Client: One aspartate on the bacterial divalent-cation tolerance protein CutA meets three arginines of my nanobody in the modelled complex. What else does this site offer?

The target is: MSHSTRMLFCTCGDEQEASALAHYLIEEKLAACVNIIPKVQSVYEWNGKVESDTELLLIIKTSKLKLQSLKDAIKQKHSYDSPELISFKIDDGLPEYLSWIEAQTK

The starting nanobody is: DVQLVESGGGLVQPGGSLRLSCAASGRRLGRAVLGWFRQAPGKEREFIGAILVVFDITYYALSEKGRFTISRDNSKNTLYLQMNSLRPEDTAVYYCAARVRRSRSDNDFDYWGQGTLVTVSS

Modelled complex:
Amino acid sequence: MSHSTRMLFCTCGDEQEASALAHYLIEEKLAACVNIIPKVQSVYEWNGKVESDTELLLIIKTSKLKLQSLKDAIKQKHSYDSPELISFKIDDGLPEYLSWIEAQTK
Amino acid sequence: DVQLVESGGGLVQPGGSLRLSCAASGRRLGRAVLGWFRQAPGKEREFIGAILVVFDITYYALSEKGRFTISRDNSKNTLYLQMNSLRPEDTAVYYCAARVRRSRSDNDFDYWGQGTLVTVSS
Repeated sequence: MSHSTRMLFCTCGDEQEASALAHYLIEEKLAACVNIIPKVQSVYEWNGKVESDTELLLIIKTSKLKLQSLKDAIKQKHSYDSPELISFKIDDGLPEYLSWIEAQTK
Repeated sequence: DVQLVESGGGLVQPGGSLRLSCAASGRRLGRAVLGWFRQAPGKEREFIGAILVVFDITYYALSEKGRFTISRDNSKNTLYLQMNSLRPEDTAVYYCAARVRRSRSDNDFDYWGQGTLVTVSS
């Protein structure tokens, strides 16, 4: 396959931060598209206690070319010291859409 | 670790203006959310607005009608609330607050100032 596109999951604690981060990533051409899912229930263990919080999920589409810069930007801009940021290879998709992702992140 | 000290409250006539200051010190303020709240007697604490420091973006509660402006002095770590066209219903204790997250478990505004009283009266 000829495309090197990536999808990332990143969570944010509030709507204003999620929106600001999403716009920043697009404006800096670190991502082609960011979907914001406004209500995600996060369940995890922290300091020996199971926590349950409402967060927002960013679904970020980008290219392999921008992956490291994207990770660096989120590490710098995100309010969490260790934010959730995980990457997946996009195995397949509509060729025009995958090409568009690469074009937007050049 | 974060300290917030409000100042500038007082007695003001209806229609008047007042600028509140919040001196902020401590760790991790560069990625903080700094906000203003108020609490009128017998009422719940009310969010006014906040600034996302890392992005230098301000936002306001949906109920805010444009009479209040939030700004920050980059060189002094000072948050301001400019209040114009004050009305008697603006009488409240005004609080500066900070949210400094290290992880997702640090969700709400965690640091609060002592508050400064604003009285709007003839």

Consultant: That is target Asp81, numbering each chain sequentially rather than by an antibody scheme. Other acidic residues and tyrosines face the binder's CDR3 loop, while a helical patch faces CDR2. All structures and changes in binding described here are computed, with none measured.

Client: Taking that nanobody as the parent sequence, does F55Y/S105F undermine what it does well?

Consultant: Yes, predicted binding falls sharply. Binder Phe55 lies against target Ala20, Leu21, Tyr24 and Lys77, and binder Ser105 makes a backbone hydrogen bond to target Tyr44. A hydroxyl may suit that greasy patch poorly, or a ring may crowd position 105, but the variant has no reliable pose to check.

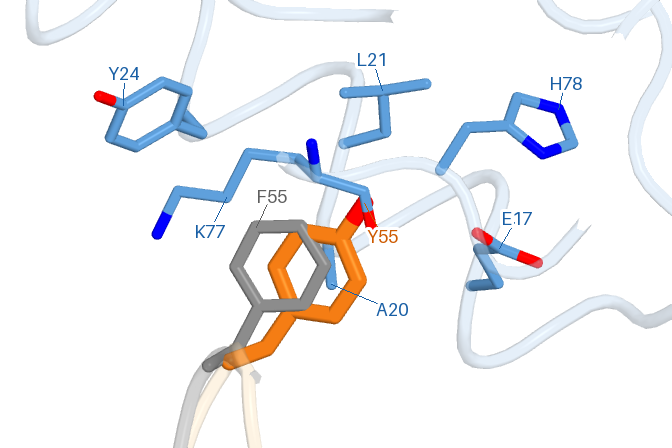
F55Y near target Ala20, Leu21, Tyr24 and Lys77, with the old side chain gray, the new one orange and target residues blue. These views use one predicted model apiece and draw its polar contacts as dashes; the description keeps to bonds found in a majority of the models.

Client: How would you classify the effect of S105D/N107T on binding?

Consultant: Decreased, by prediction. Binder Ser105 rests on target Tyr44, and binder Asn107 grazes target Tyr80. The new contacts are uncertain, though aspartate may be unwelcome on so acidic a surface.

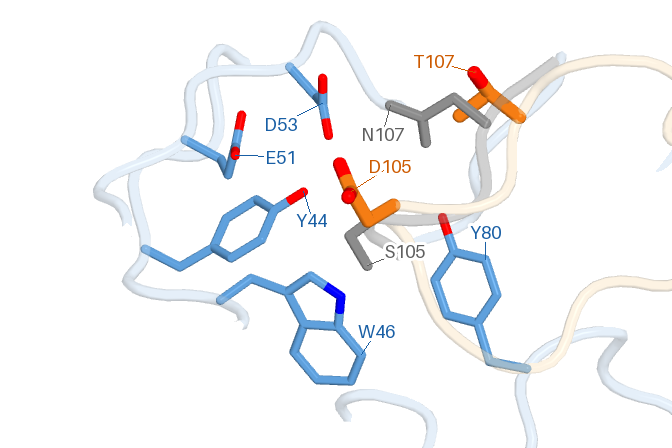
S105D/N107T near target Tyr44, Asp53 and Tyr80.

Client: Is R99K/R104Y predicted to be the better binder?

Consultant: No, predicted far worse. Binder Arg99 forms a salt bridge with target Asp14. Binder Arg104 pairs with target Glu55 and Glu84, hydrogen-bonds to Thr11 and lies against Tyr44 and Tyr80. Lysine keeps its position's charge and tyrosine does not, making R104Y the likelier cause.

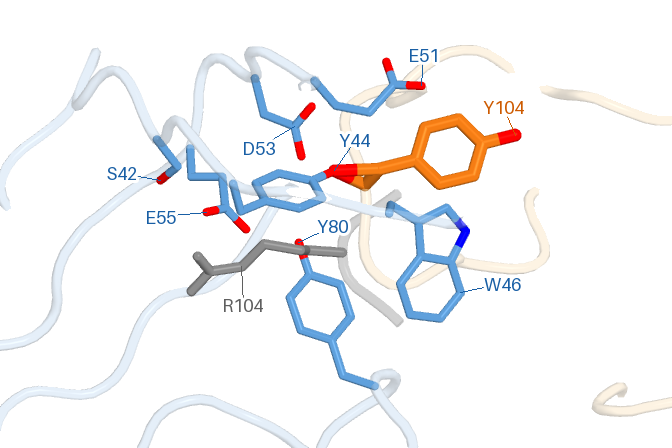
R104Y near target Tyr44, Glu55 and Tyr80.

Client: Does L52Y/R99H undermine the parent sequence?

Consultant: Yes, modelled binding weakens. Binder Leu52 touches target Gln16, where tyrosine may be too bulky. Histidine, shorter than arginine and mostly neutral, would probably weaken the bridge to target Asp14.

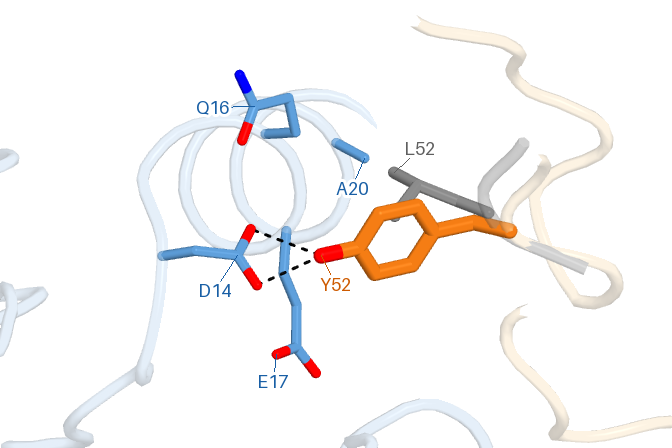
L52Y near target Asp14, Gln16 and Glu17.

Client: Is binding increased, decreased or unchanged with S103D/R104E?

Consultant: Greatly decreased, in the prediction. Binder Ser103 sits against target Trp46, and binder Arg104 pairs with two glutamates. Putting two acids here plausibly turns attraction into repulsion, although the variant cannot be placed with confidence.

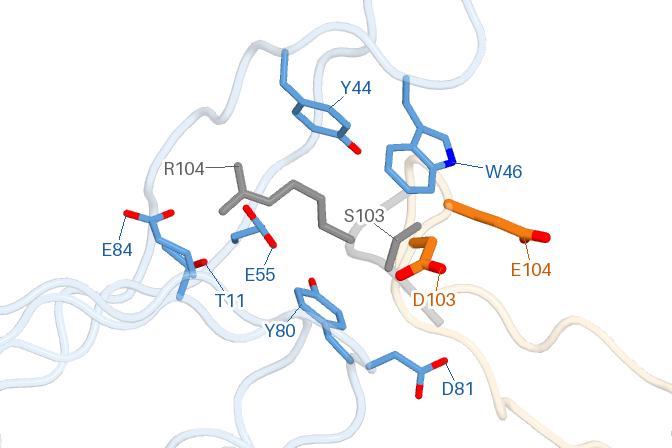
S103D/R104E laid onto the parent sequence's pose, near target Trp46, Glu55 and Glu84.

Client: Is V54W/R101Y expected to bind better?

Consultant: No, it is expected to be much worse. Binder Val54 rests on target Lys77, and binder Arg101 skims target Ser79, Tyr80 and Asp81. Crowding by the rings or loss of positive charge could be responsible.

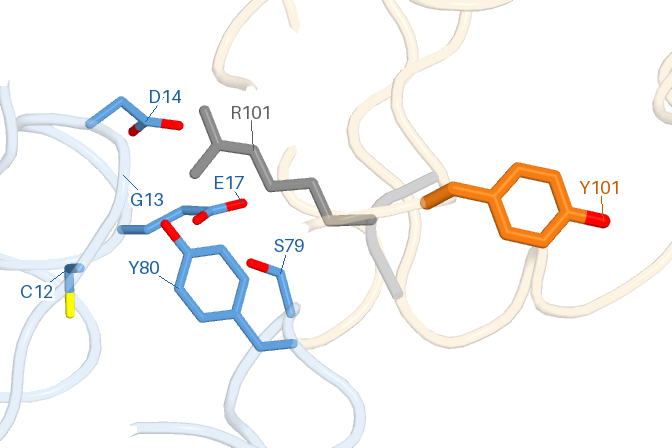
R101Y laid onto the parent sequence's pose, near target Asp14, Glu17 and Ser79.

Client: Does R101W/N107Y undercut the existing interface?

Consultant: Yes, predicted binding drops. Both original binder residues touch the target only lightly, and no dependable pose emerges for the variant, so the contacts do not explain the loss.

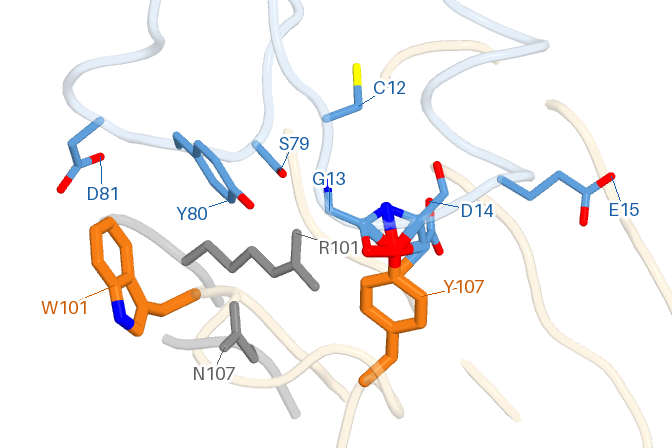
R101W/N107Y near target Gly13, Asp14 and Tyr80.

Client: How would you classify V54D/R101N?

Consultant: As a large decrease in computed binding. Aspartate might seem a partner for target Lys77, but binder Val54 offers that residue a nonpolar contact. Both edits also make the binder more negative, probably a handicap at this site.

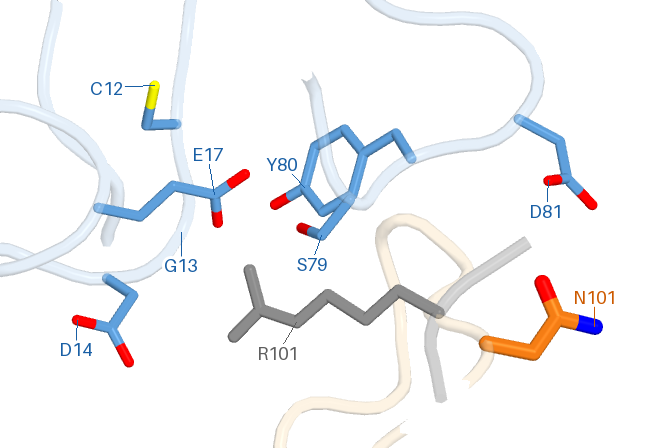
R101N near target Asp14, Glu17 and Asp81.

Client: Is V54I/R104Y predicted to be the better binder?

Consultant: No, predicted far worse. Isoleucine adds just one carbon beside target Lys77, while tyrosine cannot form salt bridges with target Glu55 and Glu84. Three variants lacking binder Arg104 all fall heavily, suggesting it is an anchor, though each carries a second edit.

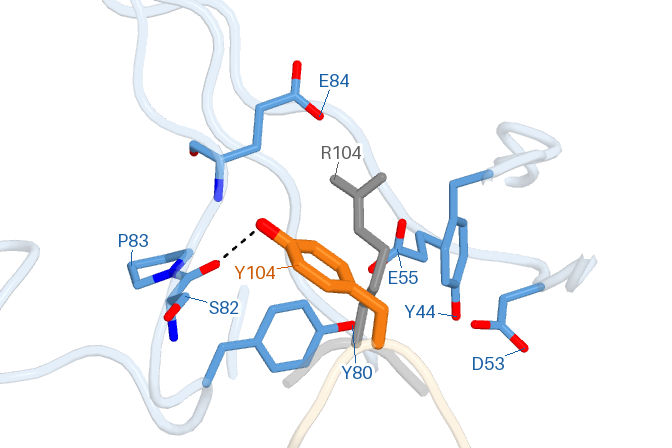
R104Y near target Tyr44, Glu55, Tyr80 and Glu84.

Client: Does L52Y alone undermine the parent sequence?

Consultant: Yes, it lowers predicted binding by itself. Binder Leu52 fits against target Gln16, and I infer that the longer, rigid ring fits less well, though its placement is uncertain.

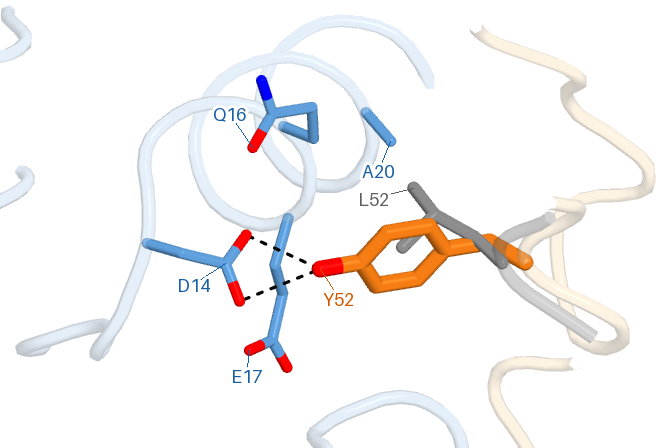
L52Y near target Gln16, Glu17 and Ala20.

Client: Which way, if any, does F55Y/S103D move binding?

Consultant: Steeply down, by prediction. It adds a hydroxyl at the patch around target Leu21 and a charge beside target Trp46. Both variants containing F55Y fare very poorly, which casts suspicion on the hydroxyl without isolating it.

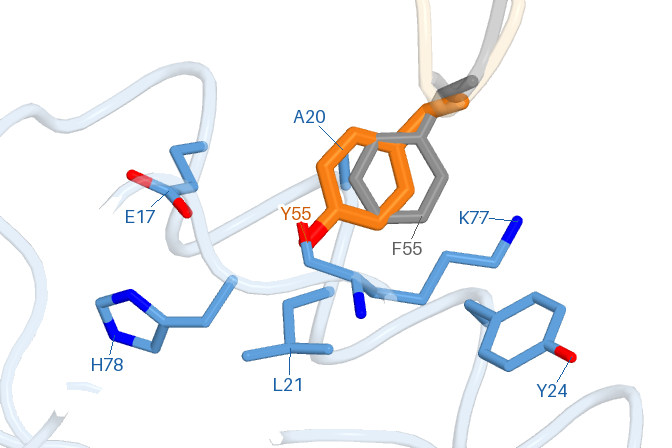
F55Y near target Ala20, Leu21 and Tyr24.

Client: Should V54I/R101N bind better?

Consultant: No, it is predicted worse. It enlarges the side chain against target Lys77 and removes a positive charge near target Asp81. The loss is smaller than with V54D/R101N, so binder position 54 seems to tolerate isoleucine better than aspartate.

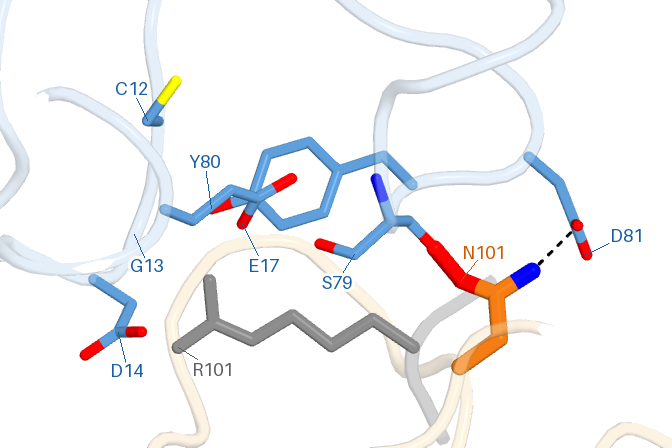
R101N near target Asp14, Ser79 and Asp81.

Client: Does R31K undermine what the parent sequence does well?

Consultant: No, it builds on it in the prediction, and this variant becomes the parent sequence. Binder Lys31 keeps arginine's hydrogen bonds to the backbone of target Lys75 and His78 but gives up the salt bridge to Asp81. Meanwhile, binder Arg101 gains one with target Asp14. The slimmer lysine may let the loops settle more favorably.

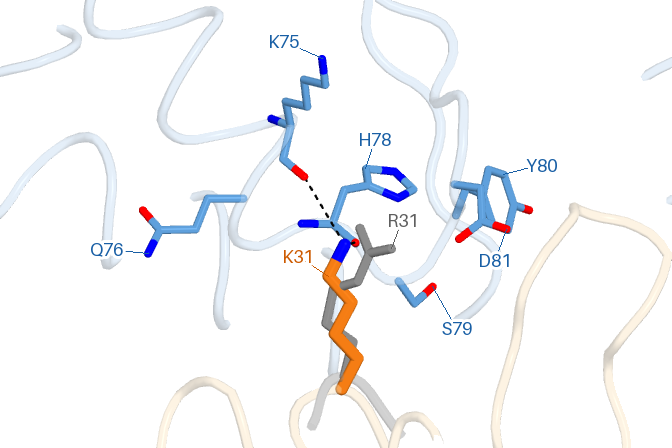
R31K near target Lys75, His78 and Asp81.

Client: How would you classify the effect of I57F?

Consultant: Predicted binding is decreased. Binder Ile57 touches target Ala20, and phenylalanine reaches Gln16 as well. However, binder Arg28 loses its bridge to target Asp81, and binder Arg101 loses its contacts with target Gly13 and Asp14. The extra local packing apparently costs more elsewhere.

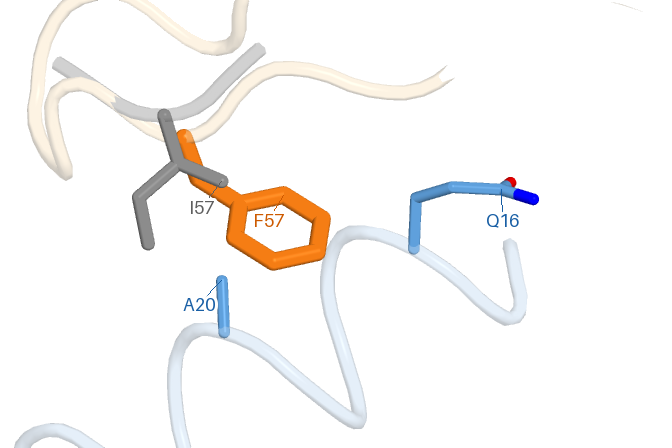
I57F near target Gln16 and Ala20.

Client: Is K31R/S105P predicted to be the better binder?

Consultant: No, predicted far worse, with no trustworthy pose. Reverting position 31 leaves the starting nanobody plus a proline, so the size of the loss points to proline doing additional harm. Binder Ser105 only brushes target Tyr44 in the parent sequence, so the trouble may be a constrained loop backbone.

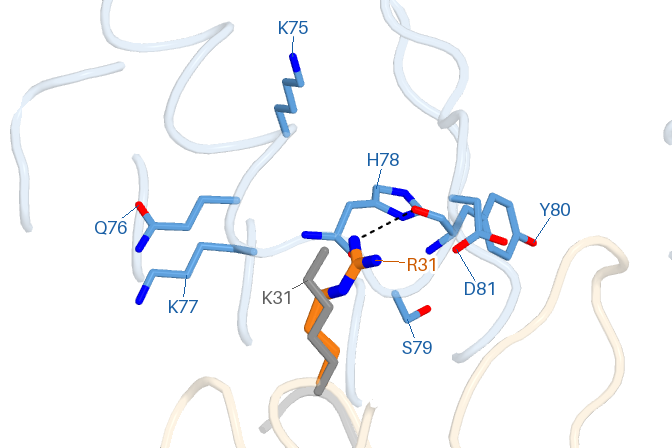
K31R near target Lys75, His78 and Asp81.

Client: Does S105G/D110N undermine the parent sequence?

Consultant: No, modelled binding improves, and both edits carry forward. Binder position 105 trades a faint contact with target Tyr44 for one with Asp53, while binder position 110 has no stable contact before or after. Elsewhere, binder Lys31 gains packing against target His78, binder Arg101 a hydrogen bond to target Ser79, and binder Arg102 a salt bridge with target Asp81. Glycine's flexibility, the removal of a negative charge, or both may help.

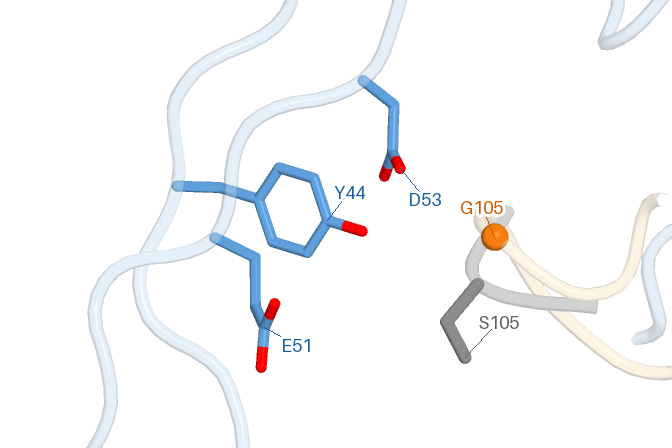
S105G near target Tyr44, Glu51 and Asp53.

Client: Is binding increased, decreased or unchanged with V33A/V54A?

Consultant: Increased, by prediction, making this the parent sequence. Binder Ala54 keeps valine's packing against target Lys77 and adds a backbone hydrogen bond to it, while binder position 33 has no lasting target contact either way. Binder Lys31 now touches target Ser79, and binder Asn107 hydrogen-bonds to the backbone of target Gly13. In exchange, binder Arg102 loses its backbone hydrogen bond and salt bridge with target Asp81, and binder Arg104 its bond to target Thr11. Smaller side chains may allow a closer approach, but neither edit can be credited alone.

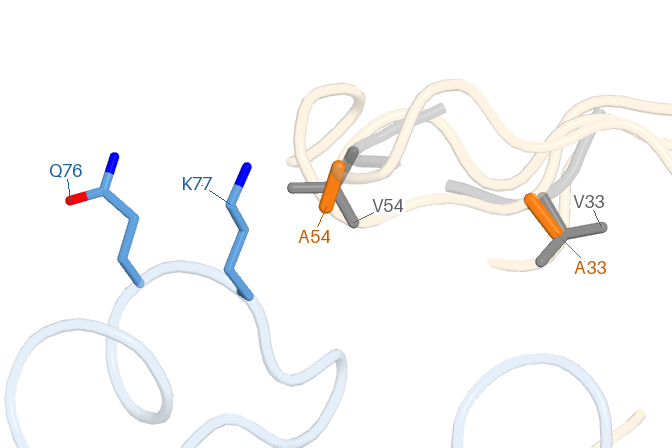
V33A/V54A with target Gln76 and Lys77.

Client: Which design is best overall?

Consultant: The one carrying R31K/V33A/V54A/S105G/D110N, which has a confidently modelled interface and is predicted to bind far better than the start.

Its sequence is: DVQLVESGGGLVQPGGSLRLSCAASGRRLGKAALGWFRQAPGKEREFIGAILVAFDITYYALSEKGRFTISRDNSKNTLYLQMNSLRPEDTAVYYCAARVRRSRGDNDFNYWGQGTLVTVSS

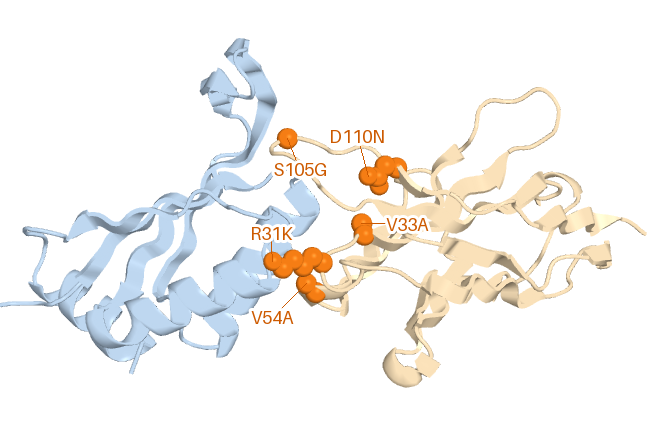
The whole final complex, with the target pale blue, the binder pale orange and side chains that differ from the start as orange spheres.

Client: So what does this target want from a binder?

Consultant: The predictions favor positive side chains facing its acids. Binder Arg104 pairs with target Glu55 and Glu84, binder Arg99 with target Asp14, binder Arg101 with target Asp14 and Glu17, and binder Arg28 with target Asp81. At binder position 31, lysine is preferred for bonding to the target backbone.

Against the helices, they favor nonpolar binder residues of the existing size at Leu52, Phe55 and Ile57, with Tyr59 resting on target Gln16. Small residues do well at binder positions 54 and 105, at least alongside V33A and D110N.

They disfavor aromatic rings at binder positions 52 and 57. On the less direct evidence of paired edits, they also argue against replacing Arg104 or Arg101, adding acids to the contact loops, or putting a hydroxyl at 55, bulk at 54 or proline at 105.